Biochemist: The target is a bacterial DNA-binding transcriptional regulator of the ArsR family, with this sequence: MELLEYHAKALKELGHPARLAVYKRLSKAGYQGLPVGSLQKELGIPGSTLSHHLSALMAAGLVKQQRDGRTLFCIAQYDRFDALVAYLQDQCCADEQ

The starting binder is an antibody Fv, its heavy chain (HC) and light chain (LC) each numbered sequentially: VH: QVQLQESGPGLVKPSETLSLTCTVSGFSLSGSHLHWVRQAPGKGLEWLGVIDGRGSPGYNTPFTSRLTISVDTSKNQFSLKLSSVTAADTAVYYCARQDLSFNSHWGQGTLVTVSS VL: EIVLTQSPDFQSVTPKEKVTITCRASQSVPILLHWYQQKPDQSPKLLIKHLDIRVSGIPSRFSGSGSGTDFTLTINSLEAEDAATYYCQQNYNNRVTFGQGTKLEIK

Predicted structure:
Amino acid sequence: MELLEYHAKALKELGHPARLAVYKRLSKAGYQGLPVGSLQKELGIPGSTLSHHLSALMAAGLVKQQRDGRTLFCIAQYDRFDALVAYLQDQCCADEQ
Amino acid sequence: QVQLQESGPGLVKPSETLSLTCTVSGFSLSGSHLHWVRQAPGKGLEWLGVIDGRGSPGYNTPFTSRLTISVDTSKNQFSLKLSSVTAADTAVYYCARQDLSFNSHWGQGTLVTVSS
Amino acid sequence: EIVLTQSPDFQSVTPKEKVTITCRASQSVPILLHWYQQKPDQSPKLLIKHLDIRVSGIPSRFSGSGSGTDFTLTINSLEAEDAATYYCQQNYNNRVTFGQGTKLEIK
């Protein structure tokens, strides 16, 4: 997978207001993440809509789900996001020397 | 400018709690991830866990029952406590910081020996 | 847990030769693969981040490549100062593991 395409996918999925809101809320939760039910309740969106957005974020590597008993936790992938930030900053102003 | 320094007792008795502090300066705790990594003498690197500046920790699975990582933002200090230690916990312990661009800064490490 | 297996464990090489160290992951870690250098009695030093991005100040003789599960660190013209142990490291799924290390010695 080309680095450009890999990072472009993350930007594409984050470029939707609902998905950005989902990511921002999960990033606030820390390494433990949030139960999907709690996330749905806080954001006030239909379960099928949230499931669609989570699938897109997961396909971009930005979110992971982990089951603990009957609870499904959604967890932001901080290192994937940090890789995007590092990519965008790399070579900044290199032509100015 | 970025500085990390591990400190704590160099000798810990078996079954007791290993307690270390990482004192930091030169960067904002907000948006930073602080990792603890150890290295047994002559062996490779082993990740223990991570904590963010708000105190949300993540632990490596084998250590979840024995390890506590915490932060005191008023003192610019991160702490590690590892309970019920054995000789297998003898290692050099490092704290390391990674920023949003994955710039990596490591302390010099502190050797902890577990011995009677 | 994602296991990183490096090859070789040890290599003795002549200065100016090309050195290749491989790292194989037990599952895909896309671009979240990094390389560290550690000299005796020193802390590890990051060389390459996110597959192929050289950290500022790292000589251009160092390069990283690979994808998915198979990754390579290349040192194009080995210098005497490059004698060290090299580790790959991944941070996929908010978890970190290191390879077992590759020790390079200079003849």

What is the site like?

Structural biologist: It is largely helical, including target Leu3, Tyr6 and much of the stretch from Tyr78 to Gln89, with some strand residues and a loop bearing Tyr31. All structures and outcomes here are computed rather than measured, with binding predicted from a model's assessment of the interface.

Biochemist: What does HC p.Gly58Ile do, in CDR-H2?

Structural biologist: Predicted binding is weaker than for the start. The glycine only grazes target Tyr31, and the isoleucine variant cannot be placed reliably, so contacts don't explain the loss.

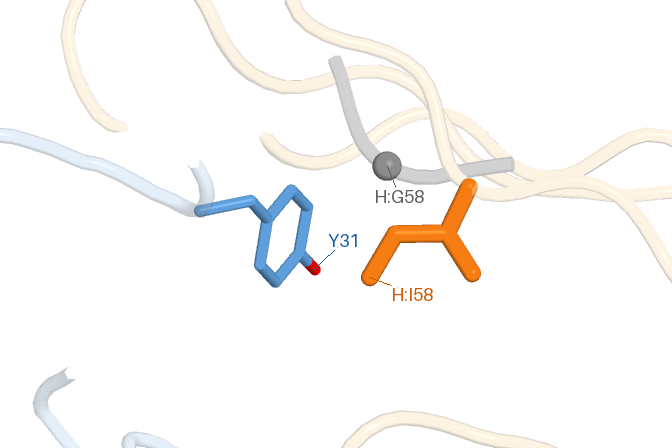
HC p.Gly58Ile beside target Tyr31, with the old side chain gray, the new one orange and the target blue. Only one of the repeated predictions is pictured each time, with dashes for its possible hydrogen bonds; some don't hold up in repeat predictions, and the text doesn't count them.

Biochemist: And HC p.Ser56Phe, in the same loop?

Structural biologist: That is a predicted loss. Serine hydrogen-bonds to the backbone of target Tyr31. Phenylalanine has no hydroxyl to offer, which may be the reason, though its pose is uncertain.

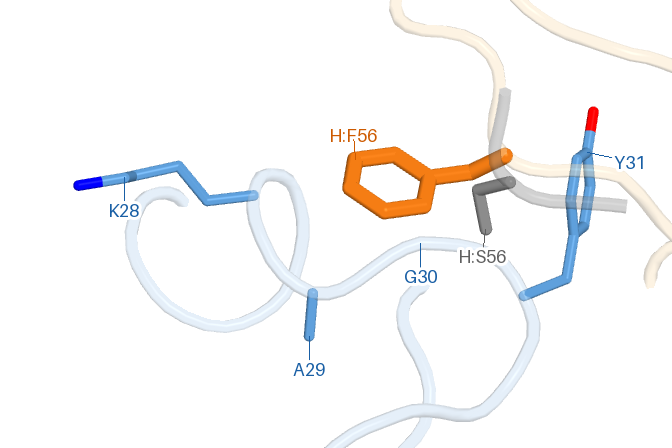
HC p.Ser56Phe with target Lys28 through Tyr31.

Biochemist: How does HC p.Pro57Tyr fare?

Structural biologist: Predicted affinity is about the same. Proline brushes target Tyr31, while tyrosine makes a backbone hydrogen bond to target Gln32, with no evident benefit.

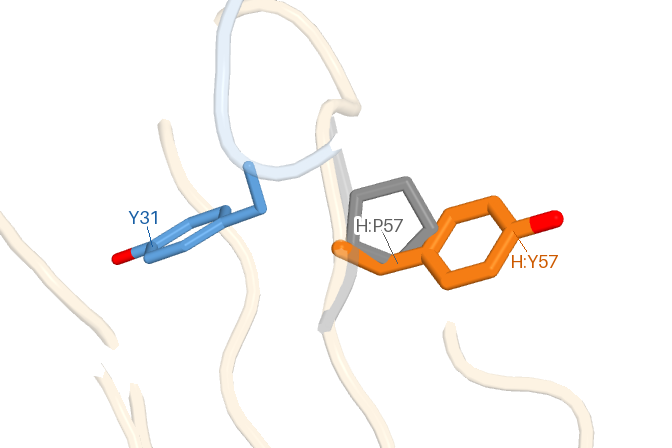
HC p.Pro57Tyr near target Tyr31.

Biochemist: What about HC p.Pro57Ile?

Structural biologist: Again, predicted binding hardly moves. The same backbone bond to target Gln32 appears, suggesting that side-chain identity matters little here. The start remains the running best.

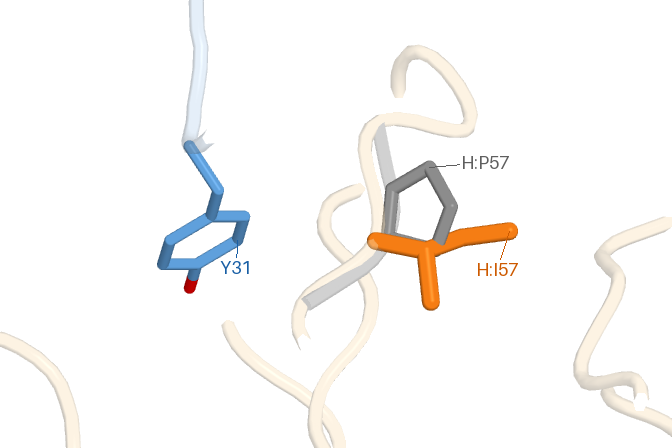
HC p.Pro57Ile near target Tyr31.

Biochemist: What happens with HC p.Gly58Leu?

Structural biologist: Predicted binding is stronger, and this becomes the running best. Leucine packs against target Tyr31, which glycine scarcely reached. HC His33 also settles against that ring, while LC Leu32 loses its packing with target Asp79. Better burial of the tyrosine probably helps, but shape seems to matter too: isoleucine, equally hydrophobic but branched nearer the backbone, gave a predicted loss.

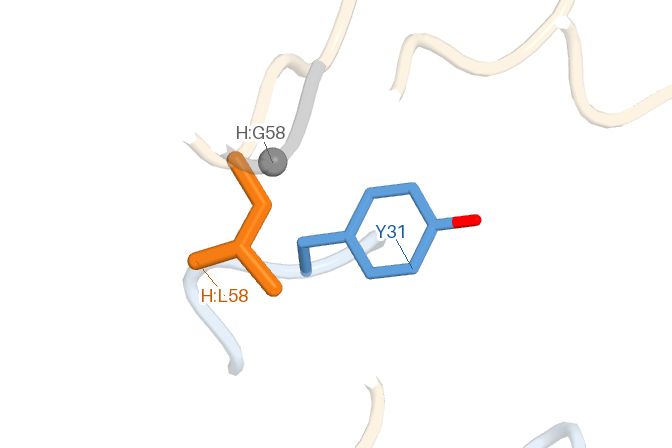
HC p.Gly58Leu beside target Tyr31.

Biochemist: On that background, what does HC p.Ile51Met do?

Structural biologist: It brings a large predicted loss. This CDR-H2 isoleucine has only marginal contact with target Tyr31, and the variant has no dependable pose. Isoleucine may support the loop's shape, but the contacts cannot establish that.

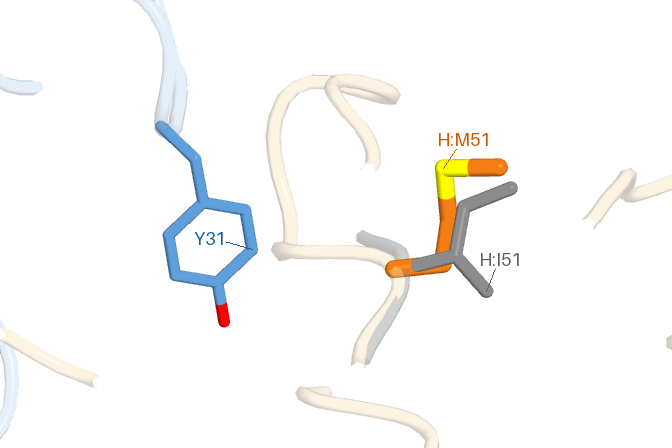
HC p.Ile51Met laid onto the earlier design's pose, with target Tyr31.

Biochemist: How about LC p.Pro30Glu, in CDR-L1?

Structural biologist: Predicted affinity is much higher, so the substitution is kept. Proline packs against target Tyr6; glutamate preserves that packing and adds a hydrogen bond, plausibly because a carboxylate pairs well with a phenolic hydroxyl. Elsewhere, LC Leu32 regains target Asp79 and LC Asn93 hydrogen-bonds to target Gln77, while HC Ser101 loses its bond to target Gln89. The benefit may therefore extend beyond one bond.

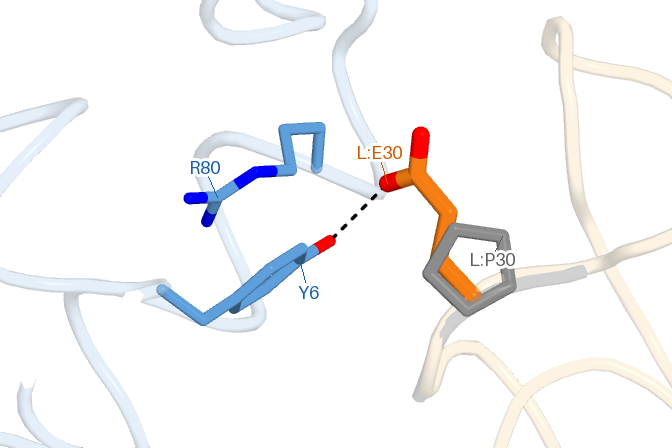
LC p.Pro30Glu with target Tyr6 and Arg80.

Biochemist: And LC p.His50Ser, in CDR-L2?

Structural biologist: Predicted binding is weaker. Histidine rests against target Ala83, which the shorter serine hardly reaches. HC Leu100 picks up packing with target Asp82, apparently too little to compensate, so histidine stays.

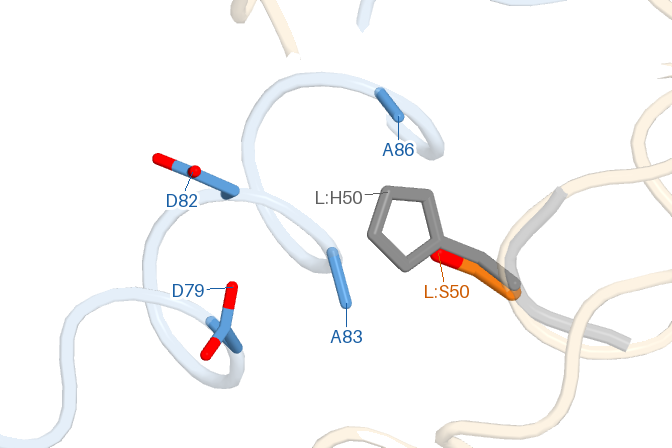
LC p.His50Ser with target Asp79, Asp82, Ala83 and Ala86.

Biochemist: What comes of HC p.Phe102Leu, in CDR-H3?

Structural biologist: There is no appreciable predicted change. Neither residue holds a consistent contact with the target in this background, and phenylalanine is retained.

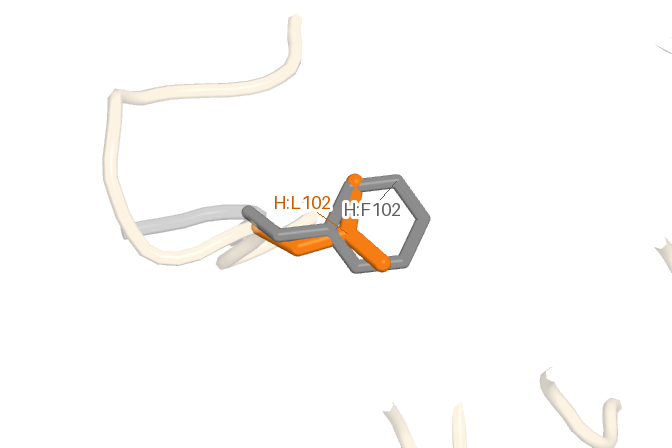
HC p.Phe102Leu, with no target residue close enough to draw.

Biochemist: What about HC p.Asp99Gly, in that loop?

Structural biologist: This step gives a predicted gain and a new running best. Both residues only skim target Asp82, but nearby HC Ser101 gains a backbone hydrogen bond to it, packing with target Ala86 and a restored bond to target Gln89. Glycine may let the loop settle against the helix, or removing a negative charge near Asp82 may ease repulsion.

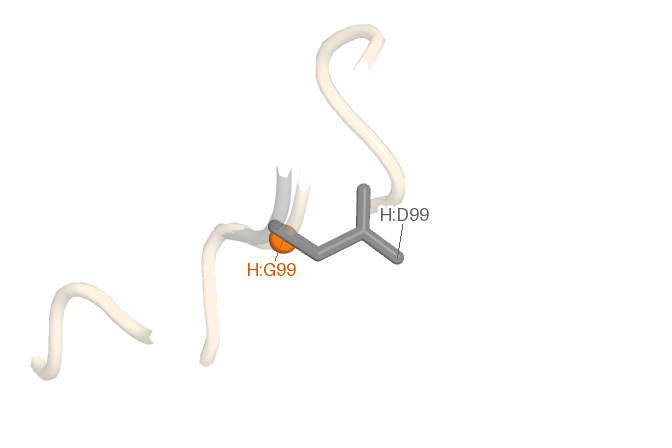
HC p.Asp99Gly, with no target residue within drawing range.

Biochemist: How does HC p.Asp52Thr compare, back in CDR-H2?

Structural biologist: Predicted affinity is level, and aspartate stays. Either residue packs against target Tyr31, so that contact seems not to require a charge.

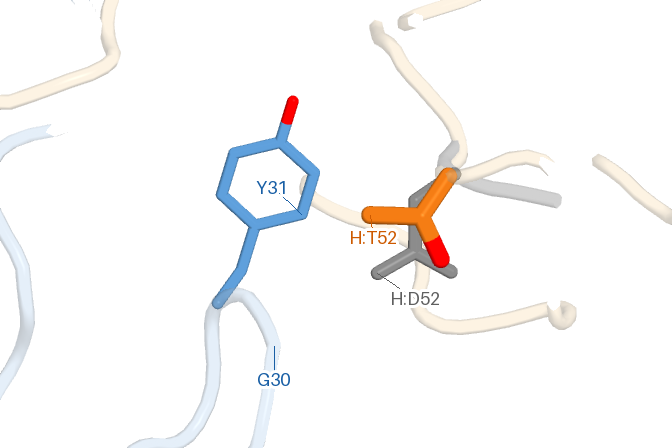
HC p.Asp52Thr with target Gly30 and Tyr31.

Biochemist: And HC p.Phe102Leu, now alongside HC Gly99?

Structural biologist: Predicted binding is again about the same. The position now makes a backbone hydrogen bond to target Asp82, but leucine maintains it just as phenylalanine does. The substitution is not kept.

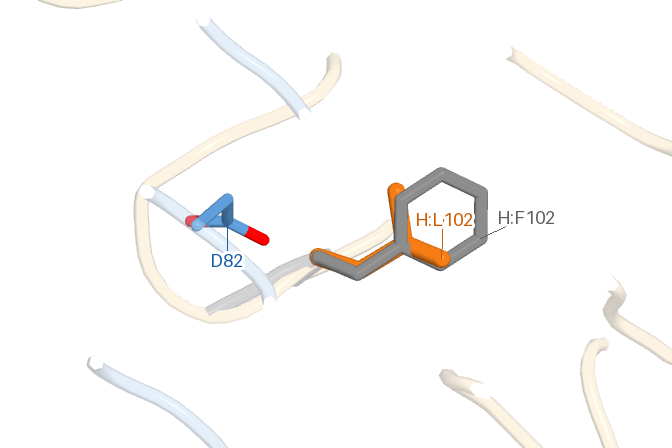
HC p.Phe102Leu beside target Asp82.

Biochemist: What does LC p.Leu51Met do, in CDR-L2?

Structural biologist: It leaves predicted affinity essentially unchanged. Both hydrophobic side chains lie against target Leu3 and appear to serve equally well, so leucine remains.

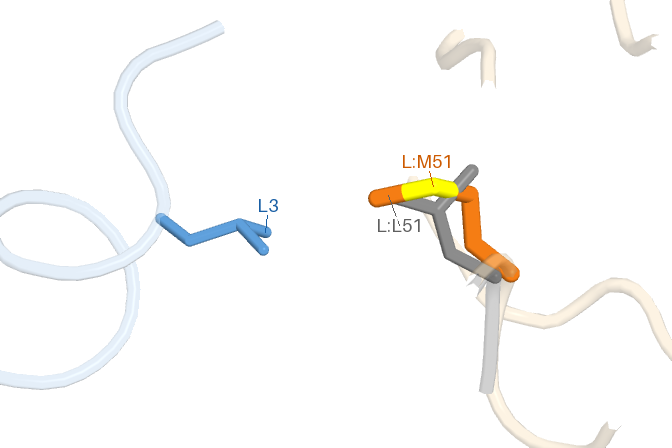
LC p.Leu51Met beside target Leu3.

Biochemist: And next door, LC p.Asp52Ser?

Structural biologist: Neither a gain nor a loss is predicted. Aspartate and serine both sit at the fringe, just brushing target Leu3, and the running best stands.

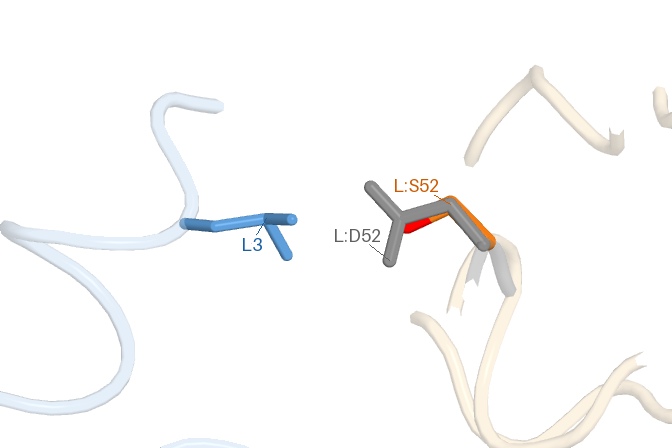
LC p.Asp52Ser near target Leu3.

Biochemist: What happens with LC p.Leu32Asn, in CDR-L1?

Structural biologist: Predicted binding is far weaker. Leucine packs against target Asp79 and Arg80; asparagine keeps the Asp79 packing and adds a hydrogen bond there, but gives up Arg80. HC Gln98 and LC Asn91 both lose their hydrogen bonds to Asp79, and Asn91 its packing too, although LC Ile31 gains contact with target Ala83. One new polar bond seems to come at the cost of an existing network.

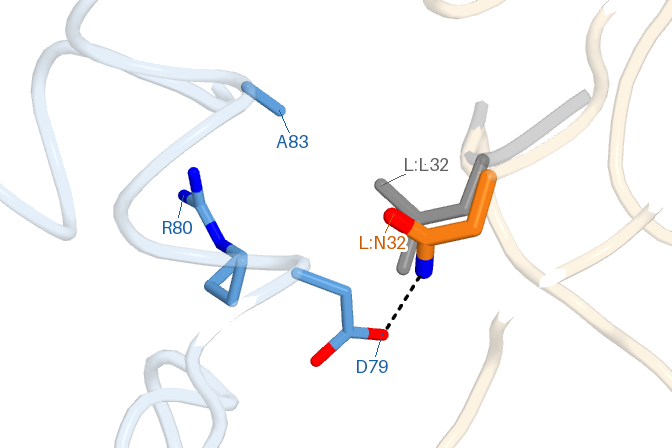
LC p.Leu32Asn with target Asp79, Arg80 and Ala83.

Biochemist: How about LC p.Ile53Lys, in CDR-L2?

Structural biologist: Predicted affinity stays roughly where it was. Isoleucine packs against target Ala86 and Asp90; lysine keeps only Asp90, adding a salt bridge. Meanwhile LC His50 loses its hydrogen bond to target Asp82 and its packing with Ala86, and LC Leu51 loses target Leu3. These changes may cancel, and isoleucine stays.

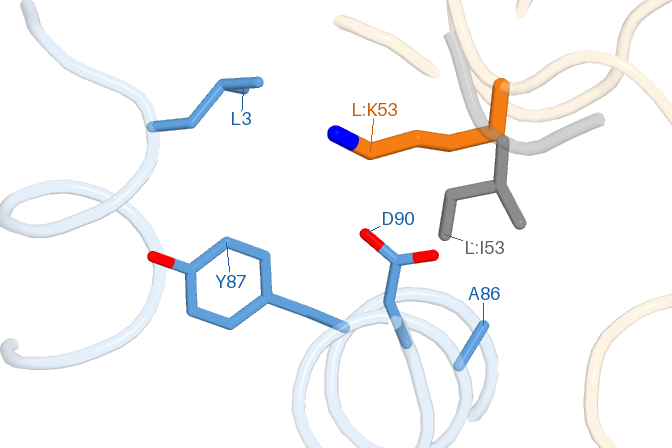
LC p.Ile53Lys with target Leu3, Ala86, Tyr87 and Asp90.

Biochemist: What is the effect of HC p.Ser56Val?

Structural biologist: Predicted affinity is lower. Valine packs against target Gln32 but lacks serine's hydrogen bond to the target Tyr31 backbone, and LC Asn94 loses its bond to the target Tyr78 backbone. Together with the phenylalanine result, this suggests that a small hydrogen-bonding side chain suits the position.

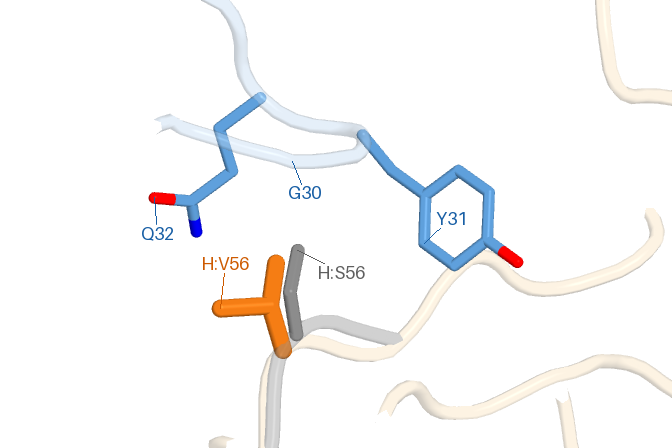
HC p.Ser56Val with target Gly30, Tyr31 and Gln32.

Biochemist: And HC p.Leu100Ile, in CDR-H3?

Structural biologist: Predicted binding is much the same, so leucine is retained. It packs against target Val85, whereas isoleucine only grazes Val85 and target Asp82, implying that this packing contributes little.

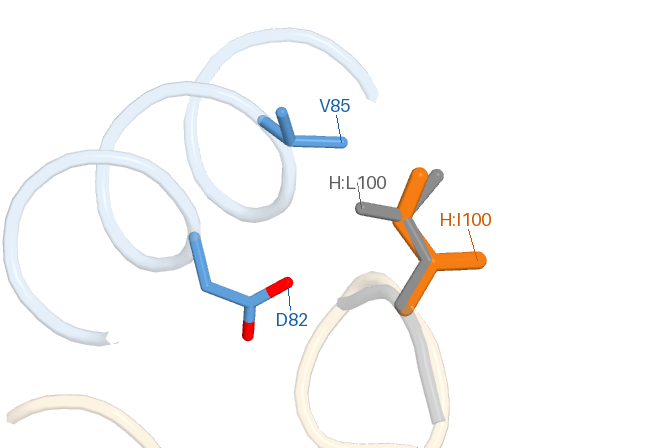
HC p.Leu100Ile with target Asp82 and Val85.

Biochemist: Which design is best overall?

Structural biologist: The one carrying HC p.Gly58Leu + HC p.Asp99Gly + LC p.Pro30Glu. Its predicted binding is far stronger than the start's, and its interface is modelled with confidence. Its sequence is: VH: QVQLQESGPGLVKPSETLSLTCTVSGFSLSGSHLHWVRQAPGKGLEWLGVIDGRGSPLYNTPFTSRLTISVDTSKNQFSLKLSSVTAADTAVYYCARQGLSFNSHWGQGTLVTVSS VL: EIVLTQSPDFQSVTPKEKVTITCRASQSVEILLHWYQQKPDQSPKLLIKHLDIRVSGIPSRFSGSGSGTDFTLTINSLEAEDAATYYCQQNYNNRVTFGQGTKLEIK

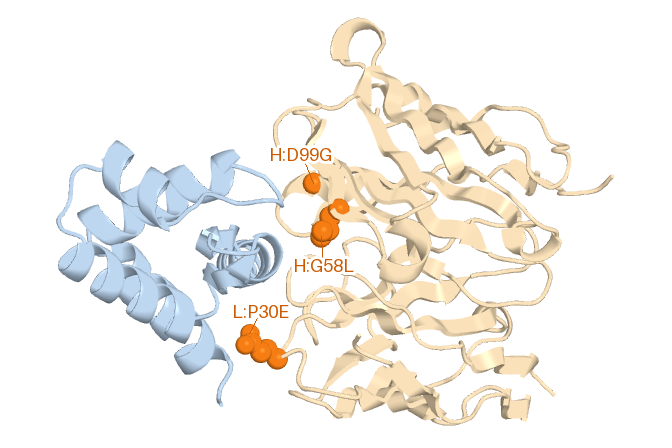
The whole complex, with the target pale blue, the binder pale orange and the side chains that differ from the start as orange spheres.

Biochemist: So what does this target want from a binder?

Structural biologist: The predictions favor enclosing target Tyr31, with leucine at HC 58 joining HC His33, Val50 and Asp52, and serine at HC 56 bonding to its backbone. They favor glutamate at LC 30 for target Tyr6, and leucine at LC 32 against target Asp79 and Arg80, leaving the hydrogen bonds there to HC Gln98 and LC Asn91. Farther along that helix, they prefer histidine at LC 50 and glycine at HC 99, with CDR-H3 making backbone bonds to target Asp82.

HC 52, 57, 100 and 102 and LC 51 through 53 tolerate the substitutions tried. The predictions argue against isoleucine at HC 58, methionine at HC 51, hydrophobic replacements for HC Ser56, shrinking LC His50 to serine, and putting a polar asparagine in place of LC Leu32.